Shaping an antibody to a phosphotransferase EIIB domain

The surface this antibody covers combines a glycine-rich loop with neighbouring helices that expose leucine and aromatic side chains, bordered by acidic residues. It belongs to a phosphotransferase system EIIB type 2/3 domain-containing protein from Eubacteriales. Every structure and binding outcome here comes from computed models of the complex, not from measurement.

The target sequence: MLKIIVVCGMGLGSSHYISMNVIDILKSHEIHANVENCDLLSAFSKEGHIFIGADYFMEQLEDQPFKVCLDDLFDKEELEKKLLEAVDSFYESN

The starting antibody Fv: VH: QVQLQQSGAEVKKPGESLKISCKGSGYTFTDYFIGWVRQMPGKGLEWMGIIDPEYGSTRYSPSFQGQVTISADKSISTAYMQWSSLKASDTAMYYCARNTFEVYSSRRYSVELVMDIWGQGTMVTVSS VL: DIQMTQSPSTLSASVGDRVTITCRASQSIKNYLAWYQQKPGKAPKLLIYQASTLQSGVPSRFSGSESGTEFTLTISSLQPDDFATYYCQQNRLIPFTFGQGTKLEIK

Modelled complex:
């Protein structure tokens, strides 16, 4: 099952906001996935297929090949586009 | 008023254990990371590690991994550094600092971890 | 890990001088560079973050700039209160390493 990790941290606003939007996008596109929240420092050792968060946080996770780097956390269109691209890229590589 | 208050100076012998504290006040403690910095006598600043006090998760500099334990008790807004067996080379000033973020523009929300508020330091002296 | 090389190690100057302290990163850190001031017996104080943004309450004679992986702290007209040790720190990637420091001394 596809495992999506939403990396949360201070100053990003509610990580629940990003997670809820991810869940809504996946439902509307009929993509089956597990969505889990994780703090930045735990994310270094977290197992997952796609990681999502602020650009600064995603840059810390150098070893993760499938990342959704968000410039504007409140832009649902950015999130949808980048998330779907990451899902497609993941399945093309696996 | 935002403050980090560190525990008092310590004089210890090699082999003894030690736990020093860093108490935050005037802000929501769990909204900020706490970083730790060592300064050996007459030397520069060395980044030791960082903790997310909300979750207790940590990252250490490779030089300090396995040498100290960083922890927090969010119920009392306090972070800790702990040695199980002190060495003379642990003699130093130890600072905690709040790692803040946040640049908020009209349509953007930025994060970075910079040490904006520092504790006063805890001098640890380890000698026979 | 990212190495921060700071120069000079010691700088002697007079009140009123323009002084420049340089810090070089071993790889790109974008603008994730902070400058700190430390006086003897005191905790460091944040001066500049994001390479060039002054922290609230810092005098405007302090400025920061960047070019590639090279970063500069400038004091336009040195005051007696500015004699201290200065550190750069990269905060792009954990571990957030410091430069070795520059001691600014009165001449």
């Amino acid at each position: 099952m596809l495992k999506i990790i939403v990396v949360c941290g201070m100053g990003l606003g509610s990580s629940h906001y990003i997670s809820m939007n991810v869940i809504d996008i996946l439902k509307s596109h009929e993509i089956h996935a597990n969505v889990e929240n994780c703090d930045l420092l735990s994310a270094f050792s977290k197992e997952g297929h796609i990681f999502i968060g602020a650009d600064y946080f995603m840059e810390q996770l150098e070893d993760q090949p499938f990342k959704v780097c968000l410039d504007d956390l409140f832009d649902k269109e950015e999130l949808e586009k980048k998330l779907l691209e990451a899902v497609d890229s993941f399945y093309e590589s696996n | 008023q935002v403050q980090l208050q560190q525990s008092g100076a310590e004089v210890k012998k090699p082999g003894e254990s030690l736990k020093i504290s860093c108490k935050g006040s005037g802000y929501t403690f769990t909204d900020y990371f706490i970083g730790w910095v060592r300064q050996m006598p007459g030397k520069g600043l060395e980044w030791m590690g960082i903790i997310d006090p909300e979750y207790g998760s940590t990252r250490y500099s490779p030089s300090f991994q396995g040498q100290v334990t960083i922890s927090a008790d969010k119920s009392i807004s306090t972070a800790y550094m702990q040695w199980s067996s002190l060495k003379a080379s642990d003699t130093a000033m130890y600072y905690c600092a709040r790692n803040t973020f946040e640049v908020y523009s009209s349509r953007r929300y930025s994060v970075e971890l910079v040490m904006d508020i520092w504790g006063q330091g805890t001098m640890v002296t380890v000698s026979s | 890990d990212i190495q921060m090389t700071q120069s000079p190690s010691t700088l002697s100057a007079s009140v009123g001088d323009r002084v420049t302290i340089t810090c070089r990163a071993s790889q790109s850190i974008k603008n994730y560079l902070a400058w700190y001031q430390q006086k003897p017996g005191k905790a460091p104080k944040l001066l500049i973050y994001q390479a060039s943004t002054l922290q609230s309450g810092v005098p405007s004679r302090f400025s920061g700039s960047e070019s590639g992986t090279e970063f500069t702290l400038t004091i336009s007209s040195l005051q007696p209160d500015d004699f201290a040790t200065y550190y750069c720190q990269q905060n792009r990637l954990i571990p957030f390493t410091f430069g070795q420091g520059t001691k600014l001394e009165i001449k």

Binder residues carry H: for the heavy chain or L: for the light chain, and unprefixed residues belong to the target. Numbering runs sequentially along each chain, without an antibody numbering scheme. Each candidate is compared with the parent, the best design so far, and its substitutions are kept only if it becomes the new parent.

What does H:R108→P + L:N91→E do? The arginine grazes D71 and D72, while the asparagine makes a backbone hydrogen bond with Y56. Predicted binding is weaker. The glutamate keeps that bond, but the proline has no steady contact, and the H:L113 bond to Y56 and H:F33 contact with L40 disappear. Making the binder more negative may suit this acidic surface poorly.

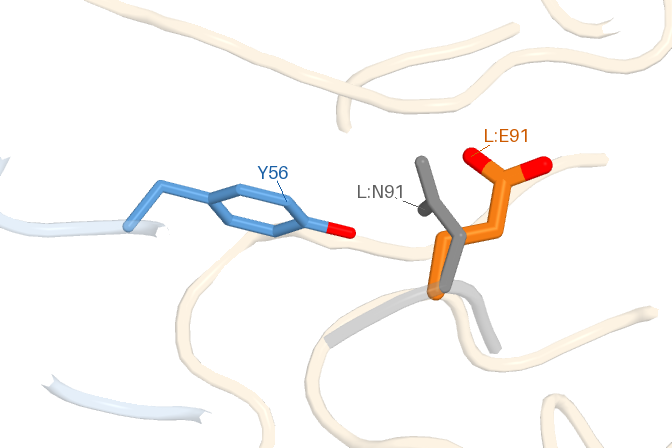
L:N91→E beside Y56, with the old side chain in gray, the new one in orange and target residues in blue. These views use one predicted model apiece and draw its polar contacts as dashes; a bond that most other predictions lack is treated as absent in the text.

How does H:T58→V + H:R107→P + H:Y109→P fare? The threonine brushes L41, the arginine brushes D72, and the tyrosine rests against L12 and L73. The combination is predicted to be tolerated. The light contacts persist while the tyrosine's packing vanishes, which suggests this edge of the interface contributes little.

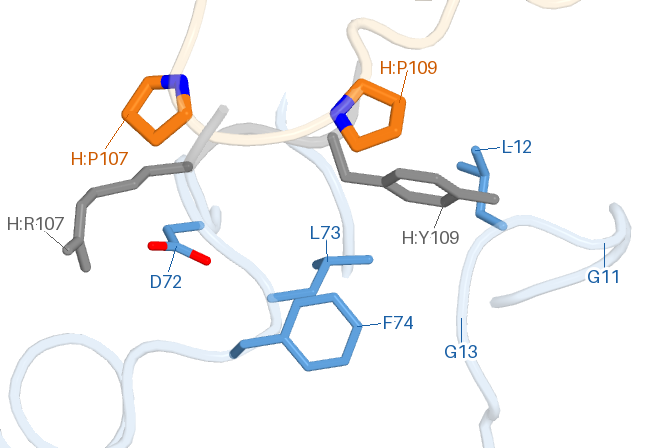
H:Y109→P and H:R107→P with target residues including L12, D72 and L73.

What about H:V111→P + H:E112→L? These residues lie against F57 and Y56, respectively. Computed binding hardly moves. The leucine loses Y56, but the proline reaches A54 as well as F57, and H:F101 settles against G9 and F57. Gains and losses may cancel.

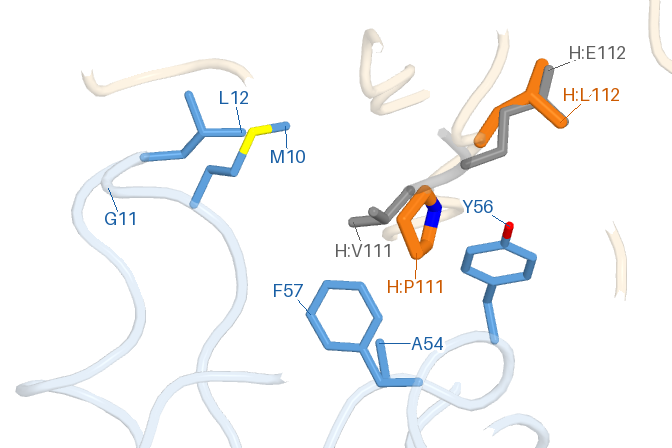
H:V111→P and H:E112→L near A54, Y56 and F57.

Does H:R108→K + H:V111→I matter? The arginine skims D71 and D72, and the valine meets F57. Predicted binding stays about level. Lysine preserves the charge and the glancing contacts, while isoleucine adds Y56 to no evident benefit.

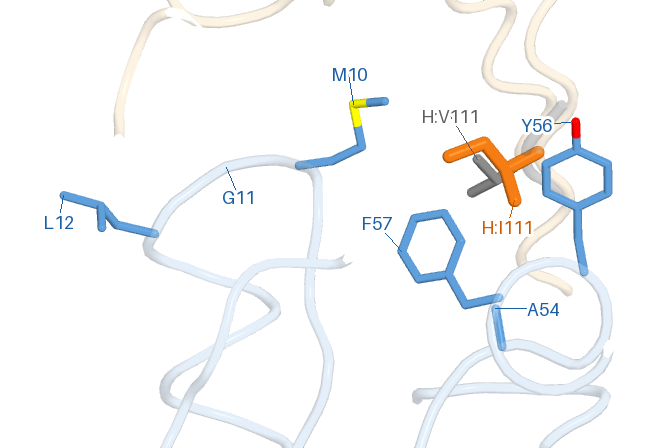
H:V111→I near Y56 and F57.

What follows from H:D52→N + L:I94→L? The aspartate touches L41 and sits close to the like-charged D39. The isoleucine leans on F44 and makes a backbone hydrogen bond with Q60. The pair is predicted to stabilize the complex and becomes the parent. Asparagine now hydrogen-bonds to D39, while leucine repeats the isoleucine's contacts. Replacing repulsion with a bond is the likely gain, though neither substitution is tested alone.

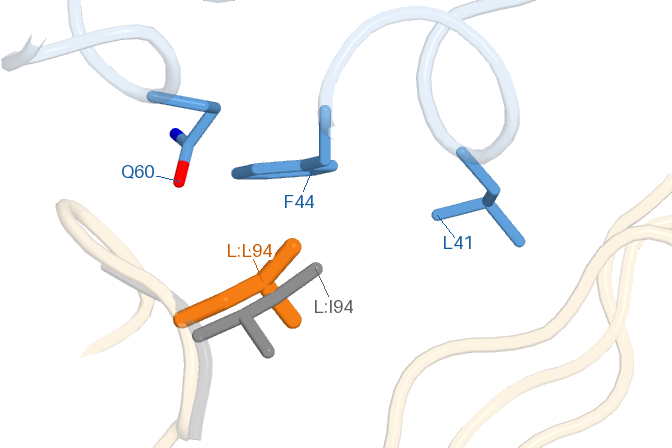
L:I94→L with L41, F44 and Q60.

How does the interface take H:D31→M + L:Y32→I + L:N91→L? The aspartate only grazes M10, the tyrosine lies against Y56, and the asparagine has its backbone bond to Y56. The set is predicted to be neutral. Both light-chain contacts survive, and methionine merely brushes M10 and L12. New bonds from H:N52 and H:Y55 to the backbone of M10 and G11 may offset another loss of the H:L113 bond.

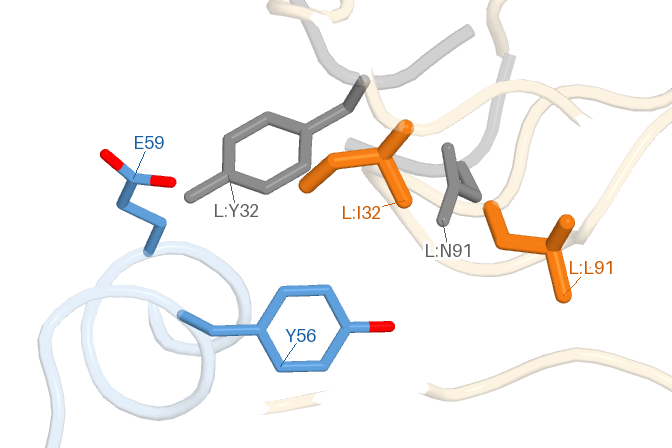
L:Y32→I and L:N91→L with Y56 and E59.

Where does H:S106→T + H:L113→V + L:L94→K lead? The serine has no steady contact, H:L113 packs against Y56 with a backbone bond, and L:L94 engages F44 and Q60. Computed binding goes down sharply. Valine and lysine keep the packing, but both backbone bonds are lost. A positive charge against the nonpolar F44 is a plausible culprit, although it is not isolated.

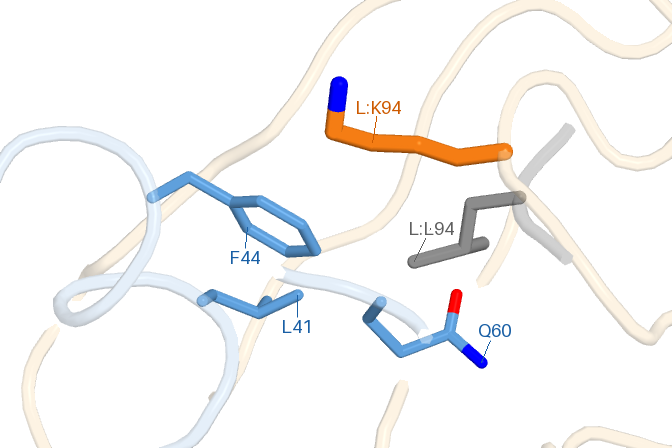
L:L94→K with L41, F44 and Q60.

What comes of H:F33→L + H:V103→G + H:L113→V? The phenylalanine covers M10 and L41, the valine skims F74, and the leucine holds Y56. This candidate is predicted to be advantageous and takes over as parent. H:L33 retains only M10, the glycine has no steady contact, and H:V113 keeps Y56 without the bond. Meanwhile H:N52 and H:Y55 bond to the backbone of M10 and G11, and H:F101 reaches L40. Less bulk may let these neighbours settle in. The result also makes H:V113 an unlikely sole cause of the previous drop.

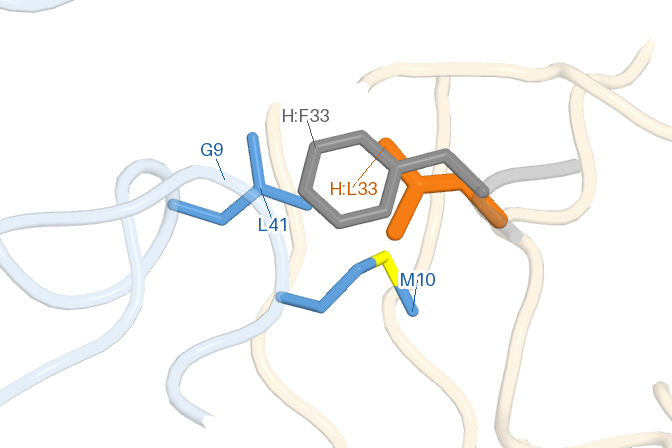
H:F33→L with G9, M10 and L41.

What is the effect of H:S57→R + H:Y104→D? The serine hydrogen-bonds to D39 and nestles against L41 and S42, whereas the tyrosine has no steady partner. Predicted binding is much weaker. Arginine keeps the packing but forms no bond with D39 despite its opposite charge, and the bonds to M10 and G11 go too. It is probably too long for this spot, and the added aspartate may also contribute.

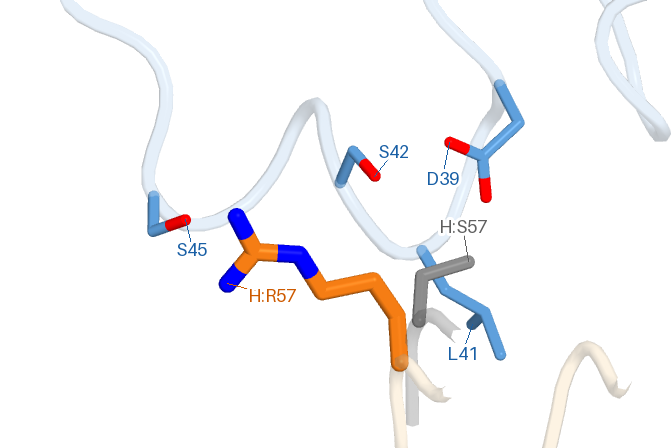
H:S57→R with D39, L41, S42 and S45.

And H:S57→Y + H:T58→V? The serine again starts out bonded to D39, with the threonine just touching L41. The pair is predicted to destabilize the complex. Tyrosine lies against L41 and S42 without the D39 bond, and H:F101 and H:Y109 lose some packing. Since H:V58 appeared in a tolerated candidate, the bulky ring is the likelier cause.

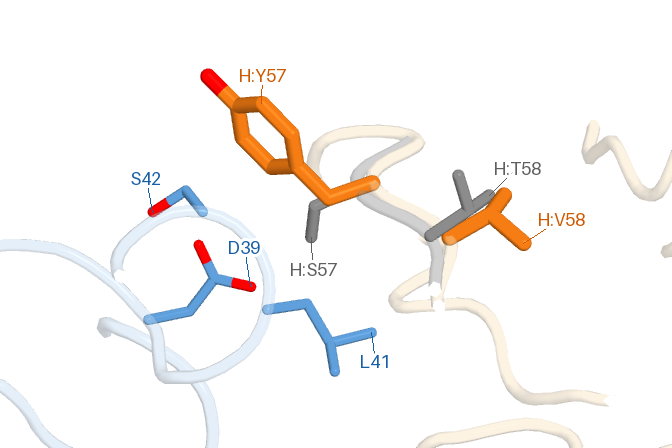
H:S57→Y and H:T58→V with D39, L41 and S42.

What happens with H:L33→A + L:F96→W? The leucine rests on M10, and the phenylalanine grazes Y56. Computed binding goes up, making this the new parent. Both new side chains touch the target only lightly, but H:N52 and H:F101 now pack against M10, and H:E102 trades a bond to G9 for one to S14. The benefit seems indirect and cannot be assigned to either substitution.

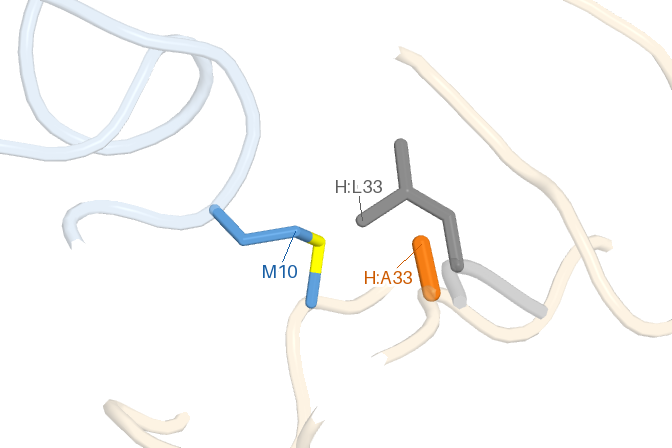
H:L33→A beside M10.

How does L:K30→P + L:L93→F + L:L94→I compare? The lysine forms salt bridges with D55 and E59, L:L93 skims E59, Q60 and E62, and L:L94 holds F44 and Q60. The trio is predicted to be damaging. Phenylalanine settles on E59 and isoleucine keeps the leucine's contacts, but proline cannot pair with the acids. Those missing salt bridges probably account for much of the loss.

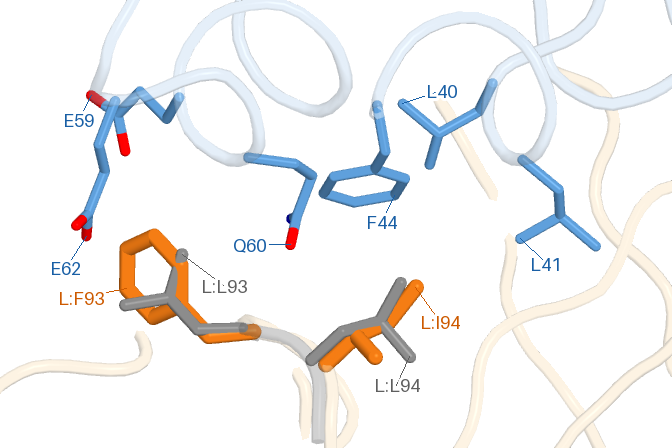
L:L94→I and L:L93→F with target residues including F44, E59 and Q60.

What does H:N52→S + L:Y32→F bring? The asparagine bonds to both D39 and the M10 backbone, and the tyrosine lies against Y56. Predicted binding weakens. Phenylalanine keeps Y56, but serine holds D39 and touches L41 while letting go of M10. The bonds from H:Y55 to G11 and H:S57 to D39 also break. Serine appears too short to span this network.

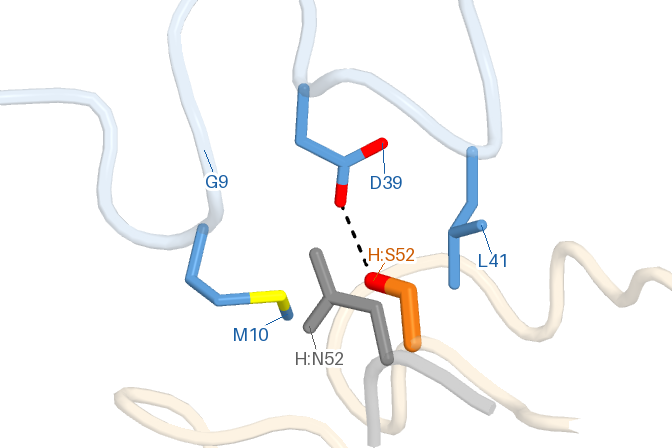
H:N52→S with G9, M10, D39 and L41.

What about H:I51→P + H:R59→S? The isoleucine brushes L41, and the arginine lies along F44. These substitutions are predicted to destabilize the complex severely. Both replacements only graze L41, and the H:N52 bond to M10 is lost along with the F44 contact. Serine probably lacks the reach, while proline may distort the backbone next to H:N52.

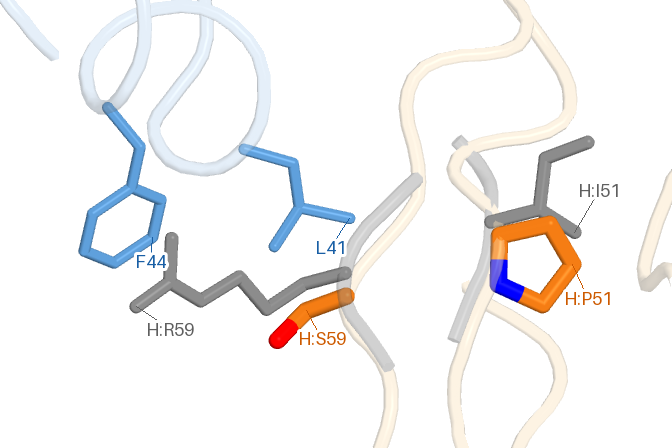
H:R59→S and H:I51→P with L41 and F44.

Does H:A33→L + H:F101→L + H:V111→I shift anything? The alanine grazes M10, the phenylalanine spans G9, M10, L40 and F57, and the valine meets Y56. Computed binding is essentially unchanged. H:L101 keeps only G9 and F57, but H:L33 packs against M10 and H:I111 adds F57, apparently redistributing the nonpolar contact.

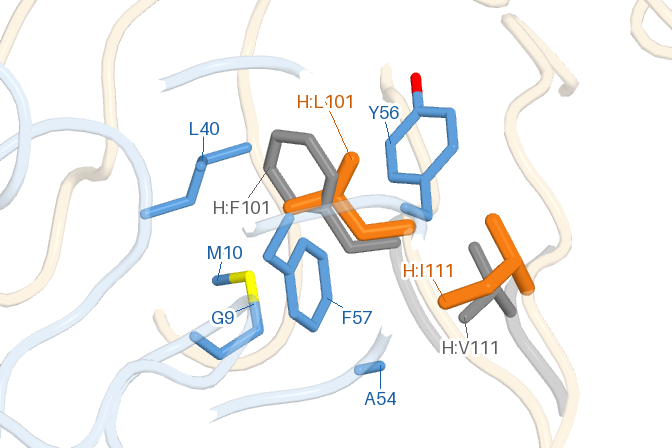
H:F101→L and H:V111→I with G9, M10, L40, A54, Y56 and F57.

How does H:I51→V + L:L93→W + L:L94→M turn out? The isoleucine skims L41, L:L93 skims E59, Q60 and E62, and L:L94 engages F44 and Q60. The set is predicted to be tolerated. Methionine gives up both contacts and only brushes L40 and L41, while tryptophan lies against E59 and Q60, perhaps compensating. Losing the Q60 bond therefore need not be costly.

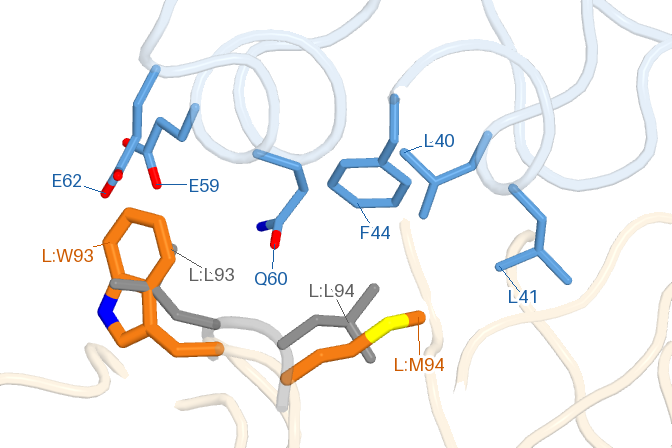
L:L93→W and L:L94→M with target residues including F44, E59 and Q60.

What does H:F101→L + H:V111→I do with H:A33 left in place? Again the phenylalanine spans G9, M10, L40 and F57, and the valine meets Y56. Predicted binding holds steady. Leucine keeps all but F57, which isoleucine picks up. Alanine and leucine at H:33 thus look interchangeable in this background.

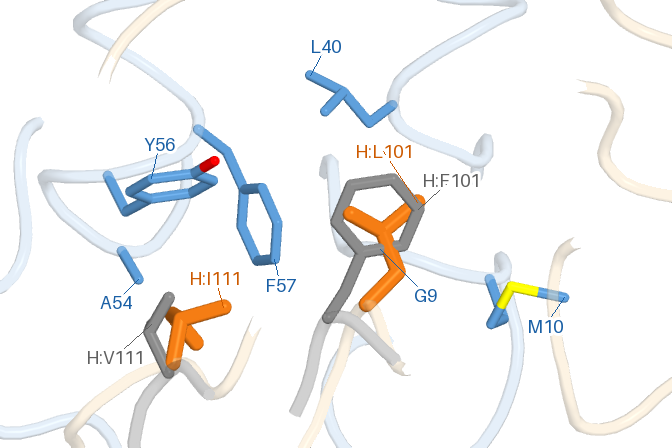
H:F101→L and H:V111→I with G9, M10, L40, A54, Y56 and F57.

The best design overall carries H:F33→A + H:D52→N + H:V103→G + H:L113→V + L:I94→L + L:F96→W. Its modelled interface is confident, and its predicted binding is far stronger than the starting antibody's.

Its sequence: VH: QVQLQQSGAEVKKPGESLKISCKGSGYTFTDYAIGWVRQMPGKGLEWMGIINPEYGSTRYSPSFQGQVTISADKSISTAYMQWSSLKASDTAMYYCARNTFEGYSSRRYSVEVVMDIWGQGTMVTVSS VL: DIQMTQSPSTLSASVGDRVTITCRASQSIKNYLAWYQQKPGKAPKLLIYQASTLQSGVPSRFSGSESGTEFTLTISSLQPDDFATYYCQQNRLLPWTFGQGTKLEIK

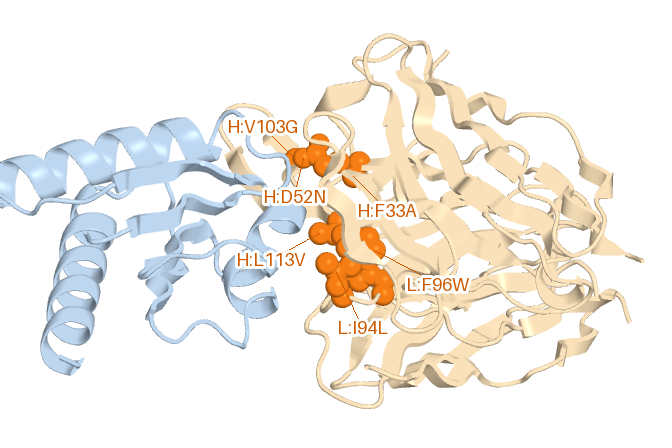
The final complex, with the target in pale blue, the binder in pale orange and side chains that differ from the start as orange spheres.

The predictions favor a neutral hydrogen-bonding network around D39 and the M10 and G11 backbone, made by asparagine at H:52, tyrosine at H:55 and a small serine at H:57. They favor a positive charge at L:30 facing D55 and E59, which L:R92 also reaches, and a long side chain at H:59 against F44. Nonpolar residues suit L:94, H:101, H:111 and H:113, with some freedom of shape, and H:33 appears to suit something smaller than phenylalanine. The choices to avoid, each seen alongside other substitutions, are an acid at H:52 or L:91, serine at H:52 or H:59, bulk at H:57, lysine at L:94, and proline at H:51 or L:30.